User: The binder covers a short helix and the neighbouring loops and strand on a molluscan protein-tyrosine-phosphatase. What holds it there?

Target: MKEESATPNSVEMTSEIGSGFDSSDEDTGDVDLSPLEISWLDLTSYGLETPLGVTSLPGCRFKDVWRSLQNDLKCLVSEEVQDVFCLCSKGELSKYRVQWLLQELSGAGLTVHHYPFPDGQPPATSQLMKILKELKTILNNQRKPIIHCYGGLGRSCVVAACFLMTLDSEMTPEKAIEKMKELRGPRAVQTVKQFNYINEFRQTMADYQLEDTERKERSLSR

Starting binder: MTLEEFDEFLKEFAEEIKDYSFEQKMEQVKDLFEGFGEELKNNPEMMERLEKLREEIIEEHLNQ

Predicted structure:
């Protein structure tokens, strides 16, 4: 029962009374200018000099979350982020009032990799393989990437866990999940489907590689 | 934003969600209505385009 209370309502003399929960004037004077909380996965034990970042949706504005996209872009630039993997669909970006995020990221000089898949779900395996290949190339070129979804949990952590498992053939799914909890907290992996995907990842990858080899052999006929 | 830009946005959106379930597609469209809300109120042609996309998704589902 230790609930924090919102305290900004007393100093906003010109605002309509925003203490009414869920009102349209949810006291918009409270823009969150705190830095994005980027969690950095250290990859130096795998010979990669730059880390992989995991964070929440830049500039998000939804209900009680009211960030500044321009401030968050400055944060990304100041952290020397060069590549952004966005896992949010365009529908989500619209819902969270950052429908132009991909364009704004590009306008700030960042390279955008848009790989959306539904919240609470694992990625399609073919999509994941593209993500993992691009991440490896980016990190091998000493560029600094981040991955984000809505909360920097669930989807982002599934991708990051799978990436660790490709870097470390000895890493068990249990250890990968533990590392994500250390990185993003106890809610890092959010759904049964996401847990199952991480647990089955090595078998899924093996099956995918076999099918891909058979497809390529068929295409050698021109 | 111009209507041409919105048409291209919707084309990219439709391609993005083409393999989503019906329920997921409908939630995505609802999110567009919410996100573009004020702009849609002020632009009947944009509203018409988004409503048409919603109708196409429903019709496609019913014709399975």
């Amino acid at each position: 029962m230790k609930e924090e209370s919102a305290t900004p309502n007393s100093v906003e003399m010109t605002s309509e009374i925003g203490s009414g929960f869920d009102s349209s004037d949810e006291d918009t004077g409270d823009v969150d200018l705190s830095p994005l909380e980027i969690s950095w996965l250290d990859l130096t034990s795998y010979g990669l000099e730059t880390p992989l970042g995991v964070t929440s949706l830049p500039g998000c504005r939804f209900k009680d979350v009211w960030r500044s996209l321009q401030n968050d872009l400055k944060c990304l630039v100041s952290e020397e982020v060069q590549d952004v993997f966005c896992l949010c669909s365009k529908g989500e970006l619209s819902k969270y009032r950052v429908q132009w995020l991909l364009q704004e990221l590009s306008g700030a000089g960042l390279t955008v990799h848009h790989y959306p898949f539904p919240d609470g779900q694992p990625p399609a395996t073919s999509q994941l393989m593209k993500i993992l290949k691009e991440l490896k190339t980016i990190l091998n070129n000493q560029r600094k990437p981040i991955i984000h979804c809505y909360g920097g949990l669930g989807r982002s952590c599934v991708v990051a866990a799978c990436f660790l498992m490709t870097l470390d053939s000895e890493m068990t799914p249990e250890k990968a999940i533990e590392k994500m909890k250390e990185l993003r907290g106890p809610r890092a992996v959010q759904t049964v489907k996401q847990f199952n995907y991480i647990n089955e990842f090595r078998q899924t990858m093996a099956d995918y590689q076999l099918e891909d080899t058979e497809r390529k052999e068929r295409s050698l006929s021109r | 934003m111009t209507l041409e830009e919105f048409d291209e946005f919707l084309k990219e959106f439709a391609e993005e969600i083409k393999d989503y379930s019906f329920e997921q597609k409908m939630e995505q469209v609802k999110d567009l209505f919410e996100g573009f809300g004020e702009e849609l109120k002020n632009n009947p042609e944009m509203m018409e385009r988004l409503e048409k996309l919603r109708e196409e998704i429903i019709e496609e589902h019913l014709n399975q």

Advisor: The structures and outcomes are all model predictions, untested by experiment. The binder's Met1, Phe9 and Phe36 gather around target Trp100. Its Phe9, Phe13 and Glu16 lie against target Lys90, which forms a salt bridge with binder Glu12. Binder Tyr20 and Gln24 cover target Pro118, while Gln28, Asp31 and Gly35 run along target Ser89, Gly91, Lys95 and Gln99.

User: What does E16K+Q24R+L32Y do to the interaction with the target?

Advisor: It is predicted to loosen it greatly, leaving no reliable pose. Glu16, in the binder's first helix, hydrogen-bonds to the backbone of target Lys90. A lysine there may be repelled, though the second-helix changes could also be responsible.

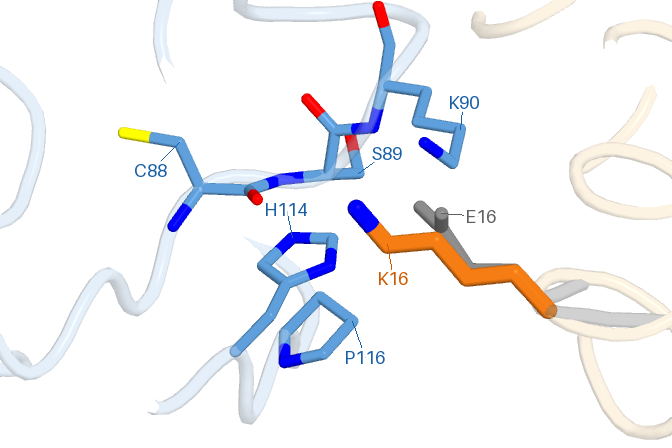
E16K is overlaid on the earlier pose near target Ser89, Lys90 and Pro116, with the old side chain gray, the new one orange and target residues blue. Dashes in these pictures mark polar contacts in a single prediction; the text follows the consensus of the predictions, so the two can differ.

User: Estimate whether D31W improves, impairs or maintains binding.

Advisor: It likely improves it greatly. In the binder's second helix, Asp31 rests on target Gly91 and Lys95. Tryptophan keeps both, reaches Glu92 and adds a backbone hydrogen bond with Ser94. Its broad ring probably suits the exposed glycine and lysine's hydrocarbon stem. This becomes the best design so far, the base for the next step.

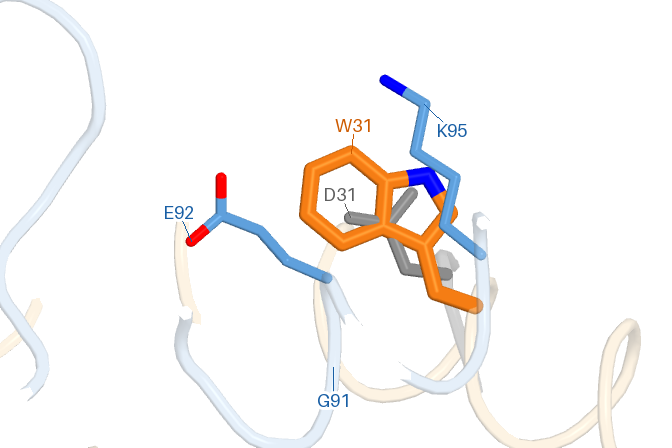
D31W is shown with target Gly91, Glu92 and Lys95.

User: Can you tell me whether F9Y+Y20R+Q28M improves or worsens binding?

Advisor: Predicted binding is far worse, and the binder sits differently. Tyr9 leaves target Lys90 and Trp100 for Lys95, Met28 trades hydrogen bonds with Ser89 and Gly91 for packing on Gln99 and Trp100, and Arg20 grazes Trp100. No single change can be blamed.

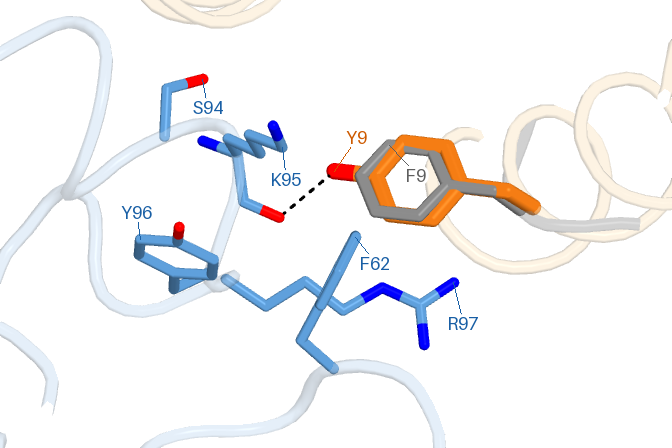
F9Y is shown near target Lys95 and Tyr96, with the old binder laid onto the new pose.

User: What does M1I+Q24E+F36Y do to the interaction?

Advisor: It loosens it sharply in the model. Binder positions 1, 9 and 36 all lose target Trp100, although Tyr36 keeps Gln99. Position 24 has no steady contact before or after. Disruption of the hydrophobic cluster is a plausible cause.

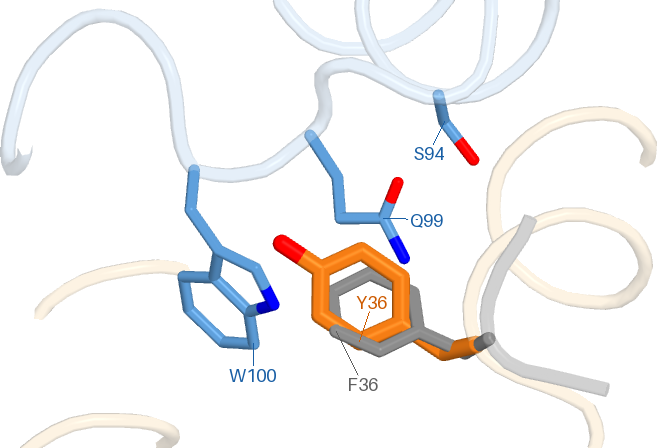
F36Y is shown with target Gln99 and Trp100.

User: How would you expect F9D+E16N+W31I to affect binding?

Advisor: It likely impairs it severely, and no dependable pose emerges. The binder gives up the ring on target Trp100, an acid beside Lys90 and the ring over Gly91, so their effects can't be separated.

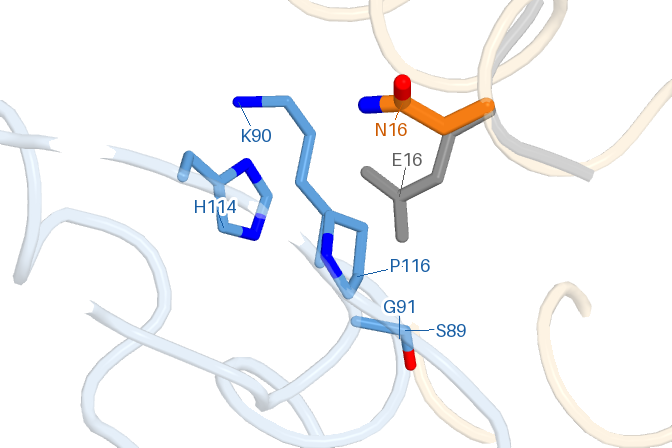
E16N is overlaid on the earlier pose near target Ser89, Lys90 and Pro116.

User: Does L32K improve or worsen binding?

Advisor: It worsens predicted binding greatly. Binder Leu32 only brushes target Lys90, Gly91 and Ser94. With lysine, the binder adopts another pose, where Lys32 hydrogen-bonds to Gln70 and forms a salt bridge with Glu104. The original site may tolerate a positive charge poorly so near Lys90.

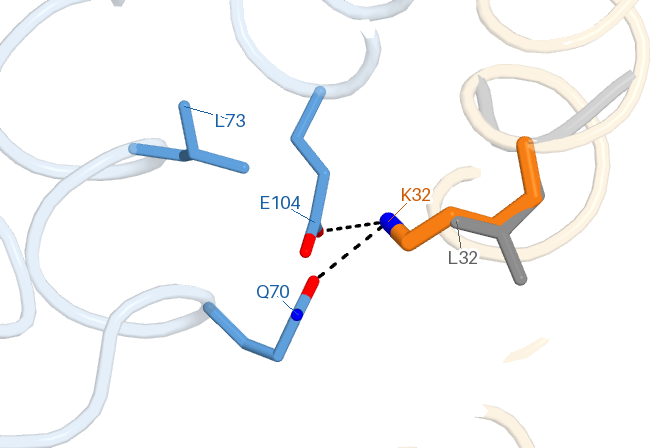
L32K is shown near target Gln70 and Glu104, with the old binder laid onto the new pose.

User: What does F9D alone do to the interaction?

Advisor: The model has it loosening drastically, with no credible pose. Binder Phe9 spans target Lys90 and Trp100. Aspartate could complement the lysine's charge, but the nonpolar surface it removes apparently matters more.

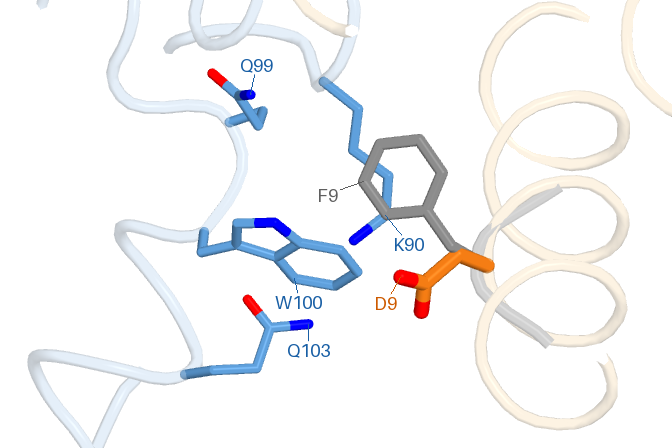
F9D is overlaid on the earlier pose near target Lys90 and Trp100.

User: Estimate the effect of M1F+W31D+E34Q.

Advisor: It likely impairs binding heavily, and the pose shifts. Phe1 still meets target Trp100, and Gln34 drops only a faint contact with Arg97. Restoring Asp31 gives up Glu92 and the Ser94 hydrogen bond, making that change the leading suspect.

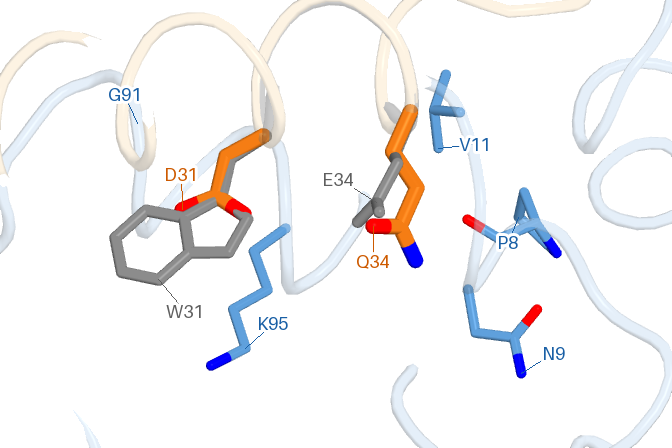
W31D and E34Q are shown near target Gly91 and Lys95, with the old binder laid onto the new pose.

User: Is binding better or worse with E5Q+E16D+L32V?

Advisor: Far better, by prediction. Gln5 newly brushes target Trp100. Asp16 stops packing on Lys90 but keeps the hydrogen bond to its backbone and the contacts with Ser89 and Pro116. Val32 lightly touches Gly91 and Ser94.

The pose shifts, bringing binder Glu12, Phe13 and Tyr20 against target Lys90, Gly91 and Phe117, respectively, while the Gln28–Gly91 and Trp31–Ser94 hydrogen bonds go. Shorter side chains may let the helices settle closer, but no change is isolated. All three join D31W in the best design so far.

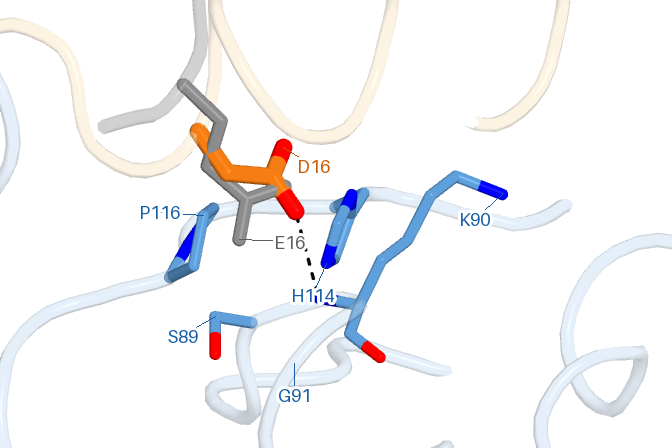
E16D is shown with target Ser89, Lys90 and Pro116.

User: What does F9L do to the interaction?

Advisor: It is expected to loosen it greatly. Binder Phe9 now lies against target Lys90, Gln99 and Trp100, whereas leucine just skims Lys90 and Trp100. The pose shifts, and Gln28 regains its bond to Gly91, but Asp16 loses Ser89 and Lys90, and Glu12 no longer packs on Lys90. Hydrophobicity alone seems insufficient here.

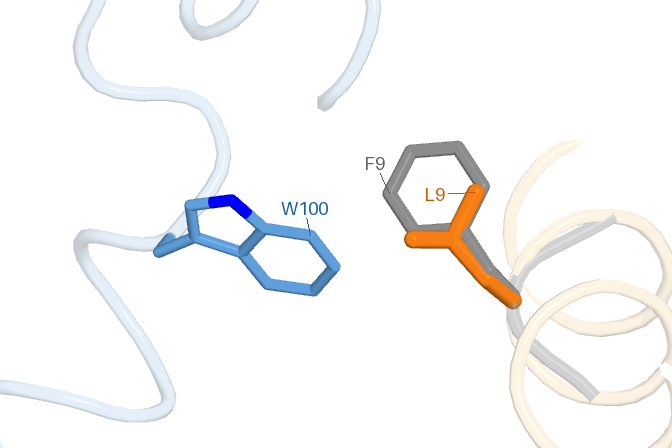
F9L is shown near target Trp100, with the old binder laid onto the new pose.

User: What is your estimate for M1Y+W31E+G35Y?

Advisor: It likely impairs binding severely, with no trustworthy pose. Glu31 puts an acid near target Glu92, and Tyr35 adds bulk where glycine's backbone bonds to Gln99. Either could hurt, as could replacing Met1 on Trp100.

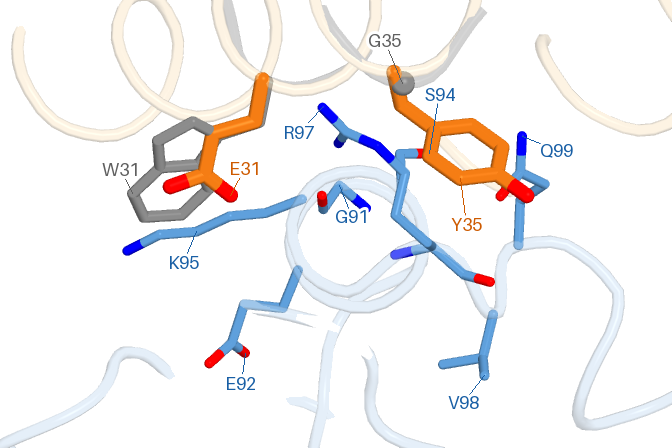
G35Y and W31E are overlaid on the earlier pose near target Glu92, Lys95 and Gln99.

User: Does Y20I+W31E+E34D improve or worsen binding?

Advisor: It worsens it greatly in the prediction, and the binder docks differently. Loop position 20 leaves target Phe117 and Pro118 for Trp100. Glu31 meets Lys90 and Gly91's backbone instead of Glu92 and Lys95, and Asp34 loses a marginal contact with Arg97. Removing both rings may unseat the binder.

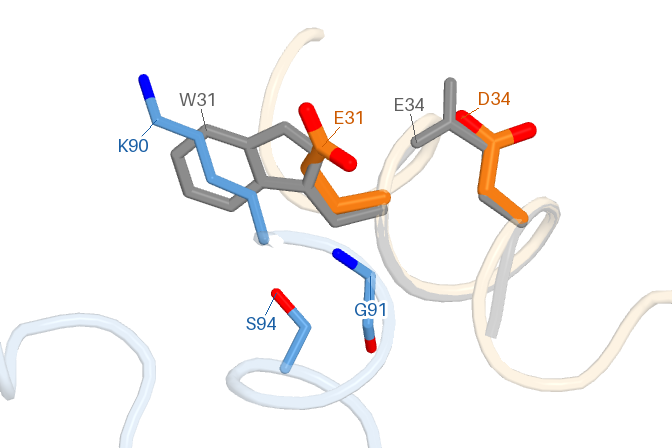
W31E and E34D are shown near target Lys90 and Gly91, with the old binder laid onto the new pose.

User: What does F9I+V32A+E34M do to the interaction?

Advisor: It is computed to loosen it drastically, and no convincing pose remains. Binder Val32 and Glu34 make only light contacts, so suspicion falls on losing Phe9's ring, consistent with F9L and F9D.

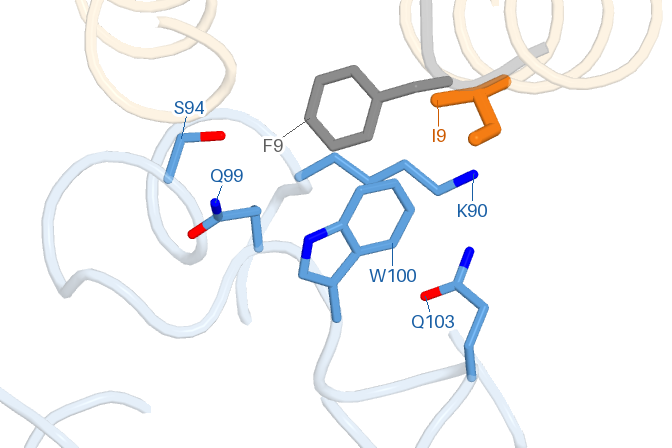
F9I is shown with target Lys90, Gln99 and Trp100.

User: Estimate how F36I affects binding.

Advisor: It likely impairs it, clearly though less severely. Binder Phe36 touches target Gln99 and Trp100, but isoleucine keeps only Gln99, and Gly35 loses its hydrogen bond to that residue. The shorter, branched side chain probably cannot reach the tryptophan.

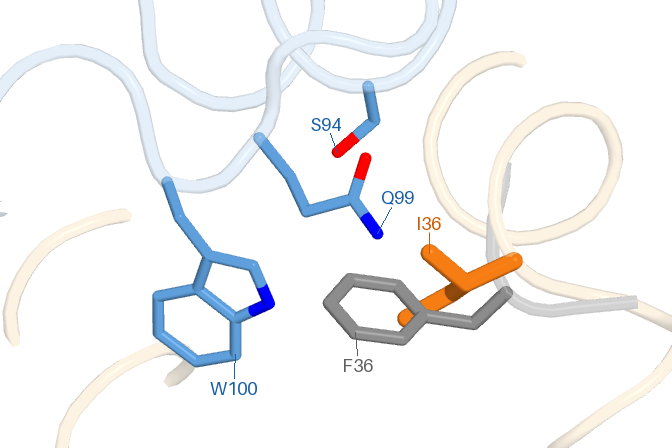
F36I is shown with target Gln99 and Trp100.

User: Can you tell me whether E12R+D16N+F36Y improves or worsens binding to the target?

Advisor: It worsens it greatly, the model suggests, with no reliable pose. Arg12 reverses the charge paired with target Lys90, and Asn16 removes another nearby acid, which may leave that lysine uncompensated. Tyr36 could also disturb the packing on Trp100.

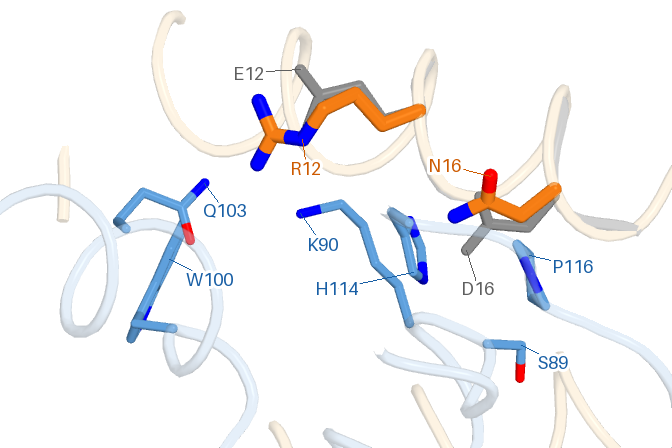
D16N and E12R are overlaid on the earlier pose near target Ser89, Lys90 and Pro116.

User: What does Q28Y do to the interaction?

Advisor: It is predicted to loosen it greatly, leaving the pose unresolved. Binder Gln28 hydrogen-bonds to target Ser89. A bulky, rigid tyrosine may both break that bond and crowd the site.

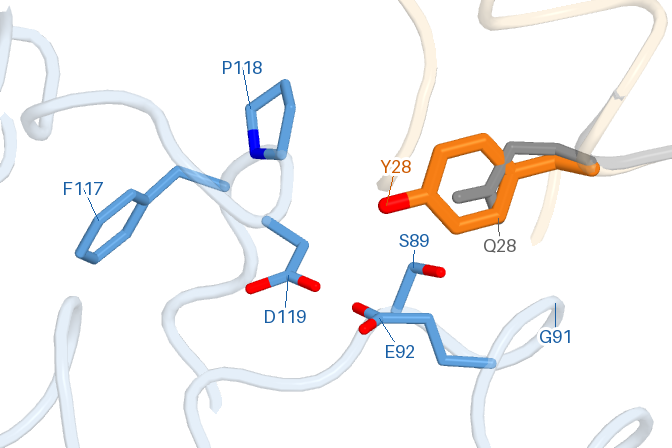
Q28Y is overlaid on the earlier pose near target Ser89, Gly91 and Pro118.

User: Which design comes out best, and what does this target want?

Advisor: The best carries E5Q+E16D+D31W+L32V, with a confidently modelled interface and far better predicted binding than the start.

Final binder: MTLEQFDEFLKEFAEDIKDYSFEQKMEQVKWVFEGFGEELKNNPEMMERLEKLREEIIEEHLNQ

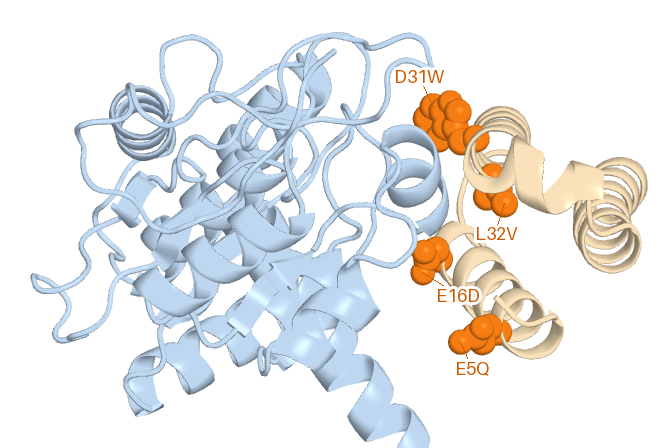
The final complex shows the target in pale blue and the binder in pale orange, with side chains that differ from the start as orange spheres.

The predictions favor phenylalanine at binder positions 9 and 36, joining Met1 around target Trp100, and tryptophan at 31 over Gly91, Glu92 and Lys95. They also favor glutamine at 28 for its bond with Ser89.

With less certainty, since these positions change only alongside others, they favor acids at 12 and 16 near target Lys90, tyrosine at 20 on Phe117 and Pro118, and glycine at 35 beside Gln99. Valine at 32 and glutamine at 5 belong to the best design, but their separate contributions are unknown.

The predictions argue against aliphatic or acidic replacements for the rings at 9, 31 and 36, tyrosine at 28, and positive charge near target Lys90, particularly at binder position 32.